# Antibody Fv design against a Campylobacter helix-turn-helix domain-containing protein

Target sequence, possibly one domain of the protein: MNENYLETKDFLSEKYKKMTLSKEEFAEVLGVSSGTIDNLRRKGKIQSIEVSRYVLFSIEEIAKVVSGVKSLMRFNHTNY

Starting Fv: VH: EVQLVQSGAEVKKPGESLKISCKGSGYSFTSYSIGWVRQMPGKGLEWMGLIAPSSSYTEYSPSFQGQVTISADKSITTAYLQWSSLKASDTAMYYCARLSSLSSPEGLSWGQGTLVTVSS VL: DIVMTQTPLSSPVTLGQPASISCRSSQSLVLSDGTTALSWLQQRPGQPPRLLIYEASNRASGVPDRFSGSGAGTDFTLKISRVEAEDVGVYYCMQDRDLPHTFGGGTKVEIK

Structure prediction before any mutation:
């Protein structure tokens, strides 16, 4: 689990050469629409950084989602 | 009224450290990013980087990465720009700016500037 | 980085005559919501920059209607319909579509 996360983080860092991705880039990484990213943000499933006139997503947050460390699906109990 | 008040002019020697400030008032400080802009004498505007105070997220222009530190103290609504070792080439006017936000596309507002002079 | 190219470098203008300033970006400045992240700034002698135009064509509060912005995509224009003495200064375009934000090189407007 932690090795998959670290490998994913290194891969994203090398591919994009920056520490944060745009909403459109994050959507591309997950293979979803930008609107799906907006819904996930609104529901608090992913953390974003509000900067200037847009939001950014850290490579760390993206890698947690991609590697399965952070689940995007809620199971049958309160997620606190 | 939105105001960004910067610390006063500085006269320094090469090798000295410096931290200049930008105090915001008249708005919710944590709702806007603060950018820093350099203007060398007789030259144009250069983007240095920003801080988003709510998250402490910082980002630097590549030319300034590792050259300066941007920080903020939310409790006194103040952003900072600092050098650990000044060079003569750091002589410039430095502006802070409250940046536009998602909810306020016209929100860009500028401090009065801090003149930094670095000479032997 | 998005490169902003601004022309002319200097625009000497007879009082009461129009001035036109061009700005070109190396990439589209359109955000995902369809708005254009292009601003025009005025810097009078000895003063900090001042926002004139945001989103390519919207005048900021308190900006006289003799200032207008136009353009889309990568080509933008600031026009001053009748230059007044108080309009002397340097004008910059600025993009806030991407980080780092970037500026044009500036256009000096002066009375001849």
């Amino acid at each position: 689990m932690n090795e998959n996360y670290l490998e994913t983080k290194d891969f994203l860092s090398e591919k994009y050469k920056k520490m944060t991705l745009s909403k459109e880039e994050f959507a591309e990484v997950l293979g979803v629409s930008s609107g799906t990213i907006d819904n996930l943000r609104r529901k608090g499933k992913i953390q974003s950084i509000e900067v200037s006139r847009y939001v950014l997503f850290s490579i760390e947050e993206i890698a947690k989602v991609v590697s399965g460390v952070k689940s995007l699906m809620r199971f049958n109990h309160t997620n606190y | 009224e939105v105001q960004l008040v910067q610390s006063g002019a500085e006269v320094k020697k090469p090798g000295e450290s410096l931290k200049i400030s930008c105090k915001g008032s008249g708005y919710s400080f944590t709702s806007y990013s603060i950018g820093w802009v350099r203007q060398m004498p007789g030259k144009g505007l250069e983007w240095m980087g920003l801080i988003a105070p709510s998250s402490s997220y910082t980002e630097y222009s590549p030319s300034f990465q590792g050259q300066v530190t941007i920080s903020a103290d939310k409790s006194i609504t103040t952003a900072y720009l600092q050098w650990s070792s000044l060079k003569a080439s750091d002589t410039a006017m430095y502006y802070c700016a409250r940046l536009s936000s998602l909810s306020s596309p016209e929100g860009l507002s500028w401090g009065q500037g801090t003149l930094v002079t670095v000479s032997s | 980085d998005i490169v902003m190219t601004q022309t002319p470098l200097s625009s000497p203008v007879t009082l009461g005559q129009p001035a036109s300033i061009s700005c070109r970006s190396s990439q589209s400045l359109v955000l995902s919501d369809g708005t254009t992240a292009l601003s025009w700034l005025q810097q009078r002698p000895g003063q900090p920059p001042r926002l004139l135009i945001y989103e390519a064509s919207n005048r900021a509060s308190g900006v006289p209607d003799r200032f207008s912005g136009s353009g889309a995509g990568t080509d933008f224009t600031l026009k001053i319909s009748r230059v007044e003495a108080e309009d002397v200064g340097v004008y910059y375009c600025m993009q806030d579509r991407d980080l780092p934000h970037t500026f044009g090189g500036g256009t000096k407007v002066e009375i001849k």

The site on this Campylobacter protein comprised the strand and loop residues I49 to Y54 and L56, together with K18, T20 to E25 and D38. In the starting design, heavy-chain L50 and Y57 lay against target V51, with Y57 also reaching target T20, I49 and L56. Target R53 sat among loops from both chains and formed a salt bridge with light-chain E55.

All structures and binding outcomes here were computed, not measured. Residues are numbered sequentially along each chain, without an antibody numbering scheme.

Mutant 1. Introducing heavy-chain S101T + light-chain L99R gave an improvement in predicted binding. Light-chain L99 had only grazed the target, whereas the longer arginine hydrogen-bonded to the side chain and backbone of target T20 and rested on L56, despite the like charge of target K18 nearby. Heavy-chain position 101 stayed marginal, so the arginine seemed the likelier cause, although heavy-chain S100 and L102 also gained backbone hydrogen bonds to target S52. Both mutations were kept.

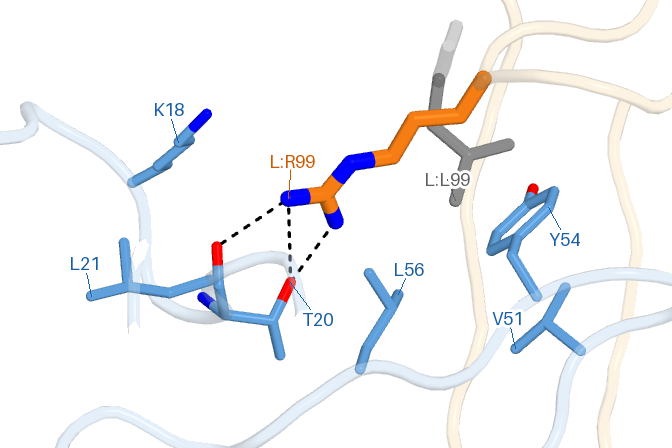
Light-chain L99R near target K18, T20 and L56, with the old side chain gray, the new one orange and target residues blue. Each close-up shows one of several predicted models, with close polar atoms joined by dashes; only those that persist from model to model count as bonds in the text.

Mutant 2. The light-chain L31D + R99Y mutant was expected to bind more weakly than the running best. D31 exchanged leucine's packing against target R53 for a salt bridge with target K23, but approached the acidic target E24. Y99 lay against target Y54 and lacked arginine's hydrogen bonds to T20. These losses apparently outweighed new salt bridges elsewhere, and the pair was dropped.

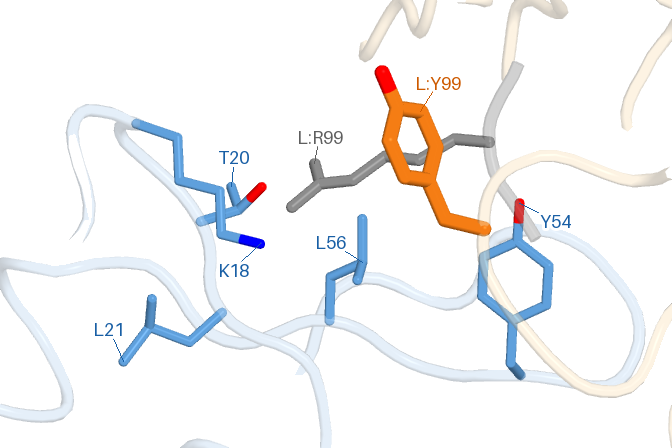
Light-chain R99Y with target T20, Y54 and L56.

Mutant 3. The heavy-chain S55M + E59V + P105Q change badly hurt predicted binding and was discarded. S55 and P105 had only brushed the target, while E59 had hydrogen-bonded to target Y54, which a valine side chain cannot do. The mutant could not be placed reliably on the target, so that explanation remained tentative.

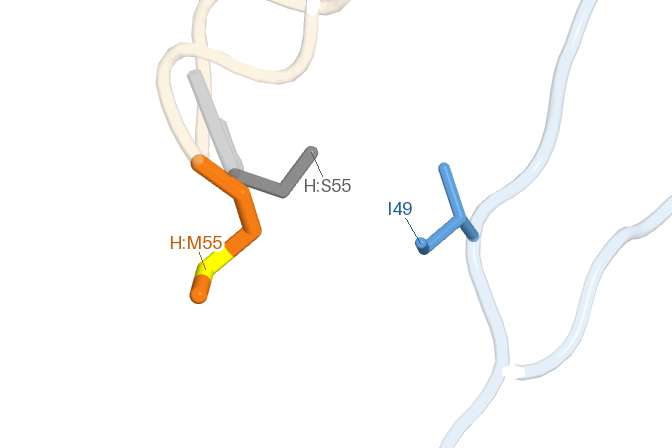
Heavy-chain S55M beside target I49, laid onto the earlier design's pose.

Mutant 4. The takeaway for heavy-chain S100Y + T101I + light-chain H101V was that modelled binding deteriorated sharply. Heavy-chain S100 had bonded through its backbone to target S52, and light-chain H101 had hydrogen-bonded and packed with target Y54. Two bulkier heavy-chain residues may have crowded target S52 and R53, but no dependable structure emerged to show it. The running best stood.

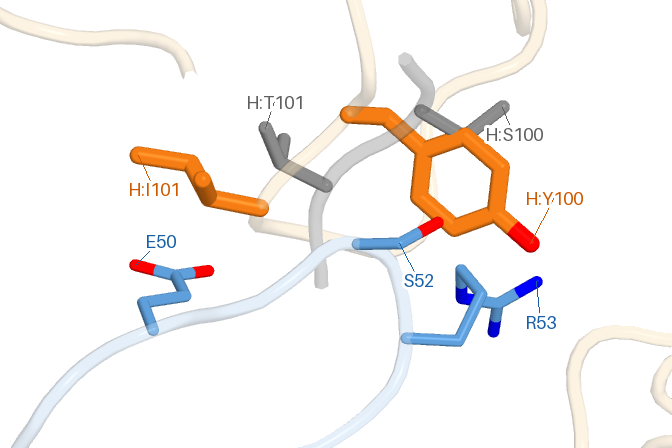
Heavy-chain S100Y + T101I near target E50, S52 and R53, laid onto the earlier design's pose.

Mutant 5. With heavy-chain S33F + L102D, predicted affinity worsened greatly. L102 had packed against target R53 and shared a backbone hydrogen bond with S52, while heavy-chain S33 had skimmed target E50 and V51. An acid near target E50, or a large ring replacing a small serine, could have been responsible, though the binding geometry was uncertain. Neither was kept.

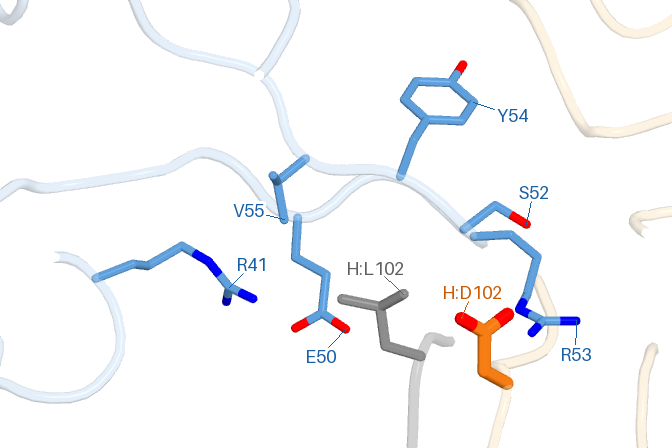
Heavy-chain L102D near target E50, S52 and R53, superimposed on the earlier design's pose.

Mutant 6. The computed effect of light-chain L31F + A37D on binding was strongly negative. Both original residues had packed against target R53. Extra bulk on one side and a possibly buried charge on the other may have spoiled that fit, even though aspartate can pair with arginine. No trustworthy complex was obtained, and both were dropped.

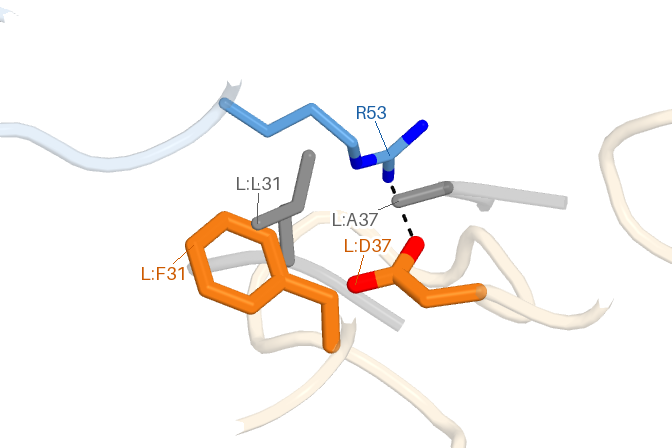
Light-chain L31F + A37D with target R53.

Mutant 7. Introducing heavy-chain A52M + E59I brought a steep decline in predicted binding. A52 had made only glancing contact with target E50, and isoleucine could not reproduce the hydrogen bond from E59 to target Y54. With the mutant's placement unresolved, added bulk and lost polarity were both plausible causes. The running best was unchanged.

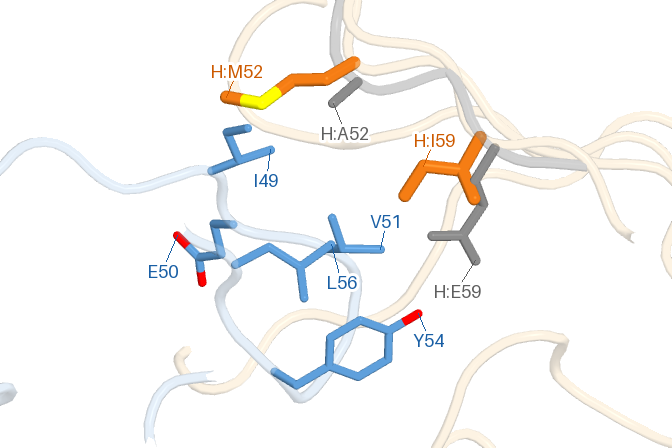
Heavy-chain A52M + E59I near target E50, V51 and Y54, laid onto the earlier design's pose.

Mutant 8. The heavy-chain L50P + L102N + S104D mutant was expected to bind more tightly than the running best. N102 preserved the packing against target R53 and added hydrogen bonds to its side chain and backbone, as suits an amide that can both donate and accept. P50 touched target V51 as leucine had, and position 104 made no lasting contact either way. Heavy-chain Y57 also regained a hydrogen bond to target T20, lost in mutant 1. N102 offered the clearest explanation, but was not tested alone. All three were carried forward.

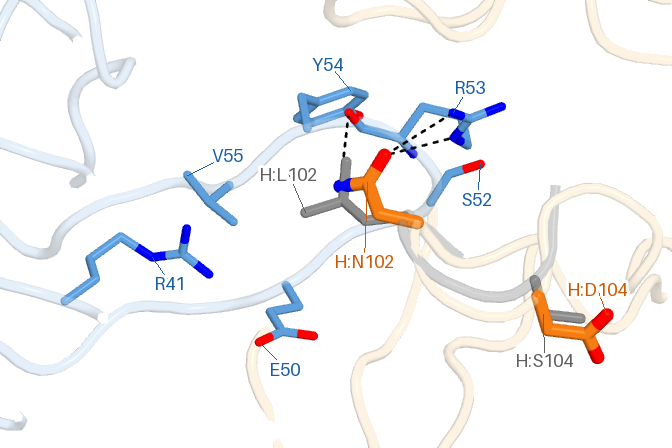
Heavy-chain L102N + S104D with target E50, S52 and R53.

Mutant 9. The light-chain L31R + D98G change severely hurt modelled binding. R31 still lay against target R53, but brought a like charge beside it, and light-chain T35 and A37 lost their contacts with that arginine. Repulsion probably outweighed the new backbone hydrogen bond from G98 to target Y54. The pair was set aside.

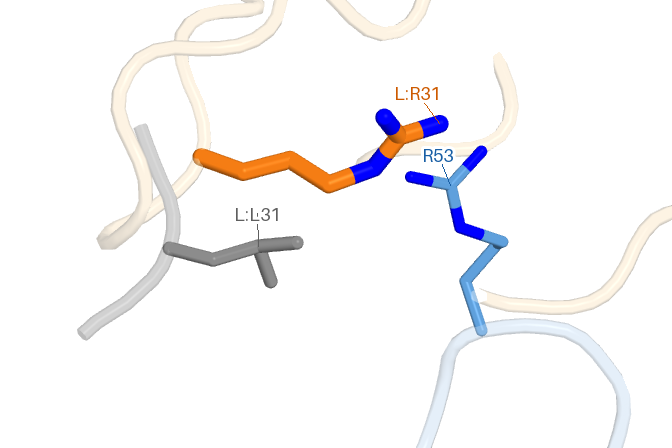
Light-chain L31R with target R53.

Mutant 10. For heavy-chain E59Y + light-chain A37M + E55R, the takeaway was a large deterioration in predicted binding. Light-chain E55 had formed a salt bridge with target R53 and A37 had packed against it, while heavy-chain E59 by then only grazed the target. Reversed charge and added bulk around R53 were likely culprits, though there was no reliable structure to check. None was retained.

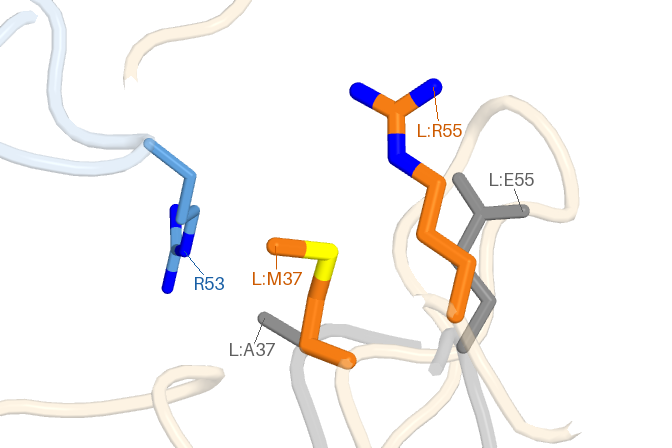
Light-chain A37M + E55R with target R53.

Mutant 11. With heavy-chain P50G + S55G + N102S, computed affinity worsened greatly. Glycine removed the ring that had met target V51, and serine was perhaps too short to match asparagine's bonds to target R53. Two glycines may also have loosened CDR-H2. The bound arrangement was unclear, and the running best stayed.

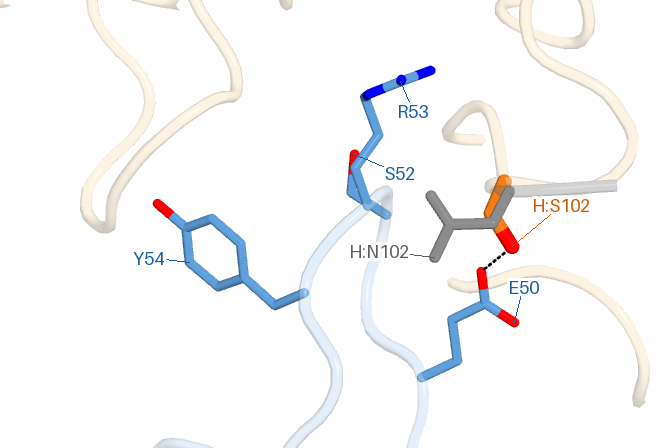
Heavy-chain N102S with target E50, S52 and R53.

Mutant 12. The predicted effect of heavy-chain P50L + P105N on binding was negative. The restored leucine still met target V51, and position 105 still only brushed target R53, so their own contacts did not explain the result. The cost may have been indirect, since heavy-chain N102 lost a hydrogen bond to R53 and light-chain L31 lost its packing there. Both prolines stayed.

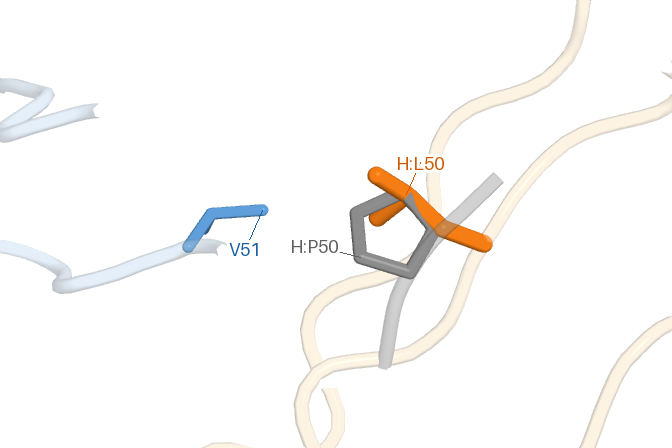
Heavy-chain P50L with target V51.

Mutant 13. Introducing light-chain T35A + H101I gave an improvement in computed binding. A35 gave up threonine's hydrogen bond to target R53, and I101 kept histidine's packing against target Y54 without its hydrogen bond. Heavy-chain E59 bonded to Y54 again, so a nonpolar neighbor for the ring and a separate polar partner may have suited the tyrosine. The contacts explained the gain only partly. Both mutations joined the running best.

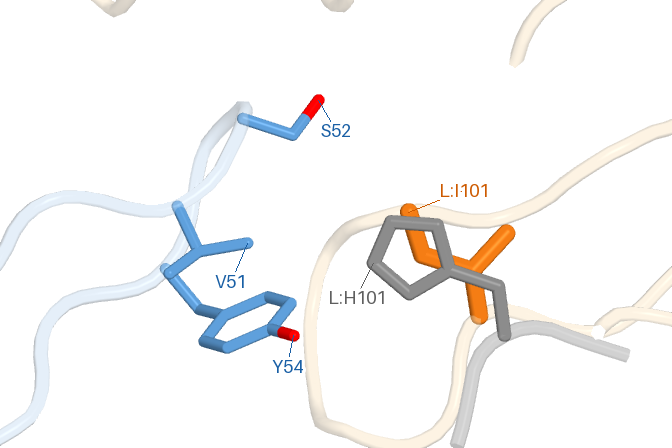
Light-chain H101I with target V51, S52 and Y54.

Mutant 14. The heavy-chain S100G + N102V + light-chain A35I mutant was expected to bind more weakly than the running best. N102 had by then been hydrogen-bonding to both target E50 and R53, which the nonpolar valine scarcely reached. The other two positions stayed peripheral, although light-chain A37 lost its packing against R53. Loss of the polar network was the likeliest cause, and the mutant was dropped.

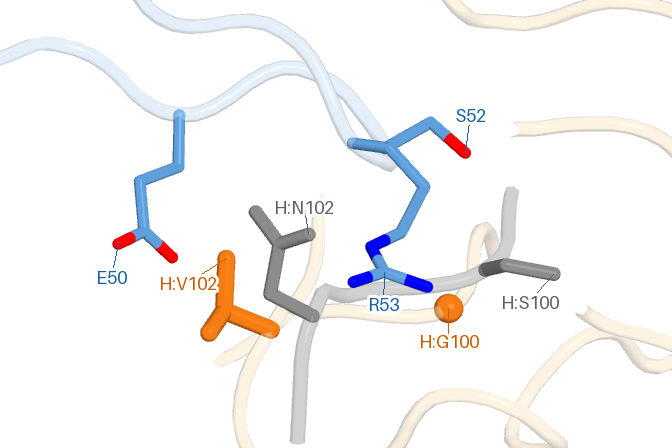
Heavy-chain S100G + N102V with target E50, S52 and R53.

Mutant 15. The heavy-chain E59H + N102R change hurt predicted binding. H59 lost the hydrogen bond to target Y54, and light-chain I101 no longer packed there. R102 retained a backbone bond to target E50, but lost the R53 contacts and put positive charge near target K23 and R41. Either mutation could have contributed, and neither was kept.

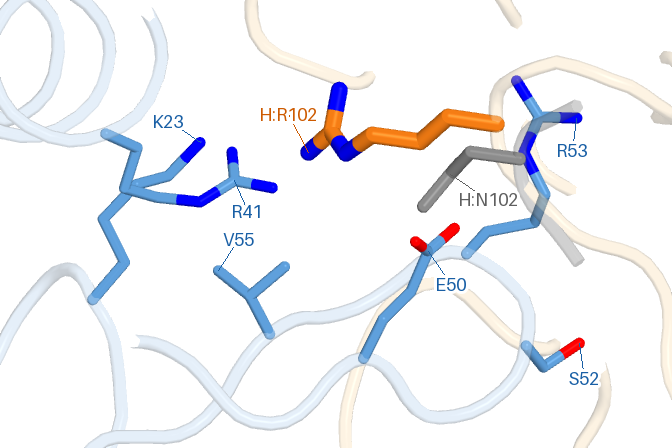
Heavy-chain N102R with target K23, R41, E50 and R53.

The overall best was mutant 13, carrying heavy-chain L50P + S101T + L102N + S104D and light-chain T35A + L99R + H101I. It was predicted to bind far better than the start, with a confidently modelled interface.

Final Fv: VH: EVQLVQSGAEVKKPGESLKISCKGSGYSFTSYSIGWVRQMPGKGLEWMGPIAPSSSYTEYSPSFQGQVTISADKSITTAYLQWSSLKASDTAMYYCARLSTNSDPEGLSWGQGTLVTVSS VL: DIVMTQTPLSSPVTLGQPASISCRSSQSLVLSDGATALSWLQQRPGQPPRLLIYEASNRASGVPDRFSGSGAGTDFTLKISRVEAEDVGVYYCMQDRDRPITFGGGTKVEIK

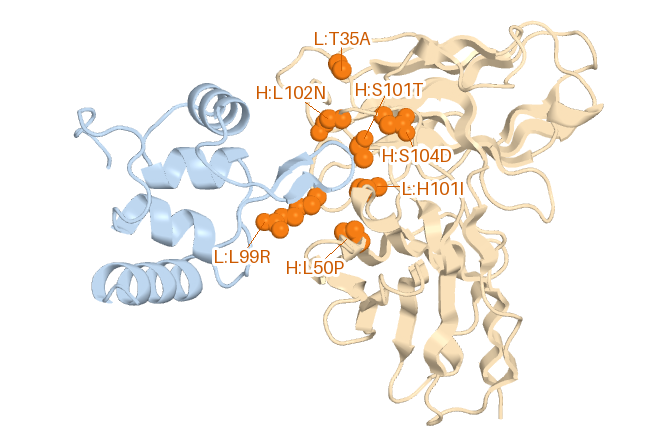
The final complex, with the target pale blue, the binder pale orange and side chains that differ from the start as orange spheres.

The predictions favored a close fit around target R53: nonpolar light-chain L31, small A37 and acidic E55, plus a neutral amide at heavy-chain 102 that also bonded to target E50. Target Y54 was best served by packing from light-chain I101 and a hydrogen bond from heavy-chain E59. Around target T20, V51 and L56, they favored heavy-chain Y57 and light-chain R99, large side chains that both pack and hydrogen-bond, with heavy-chain P50 against V51. They disfavored positive charge or extra bulk in the light chain around R53, charged residues at heavy-chain 102, and replacement of heavy-chain E59. Because every mutant combined mutations, these single-position preferences remained inferences.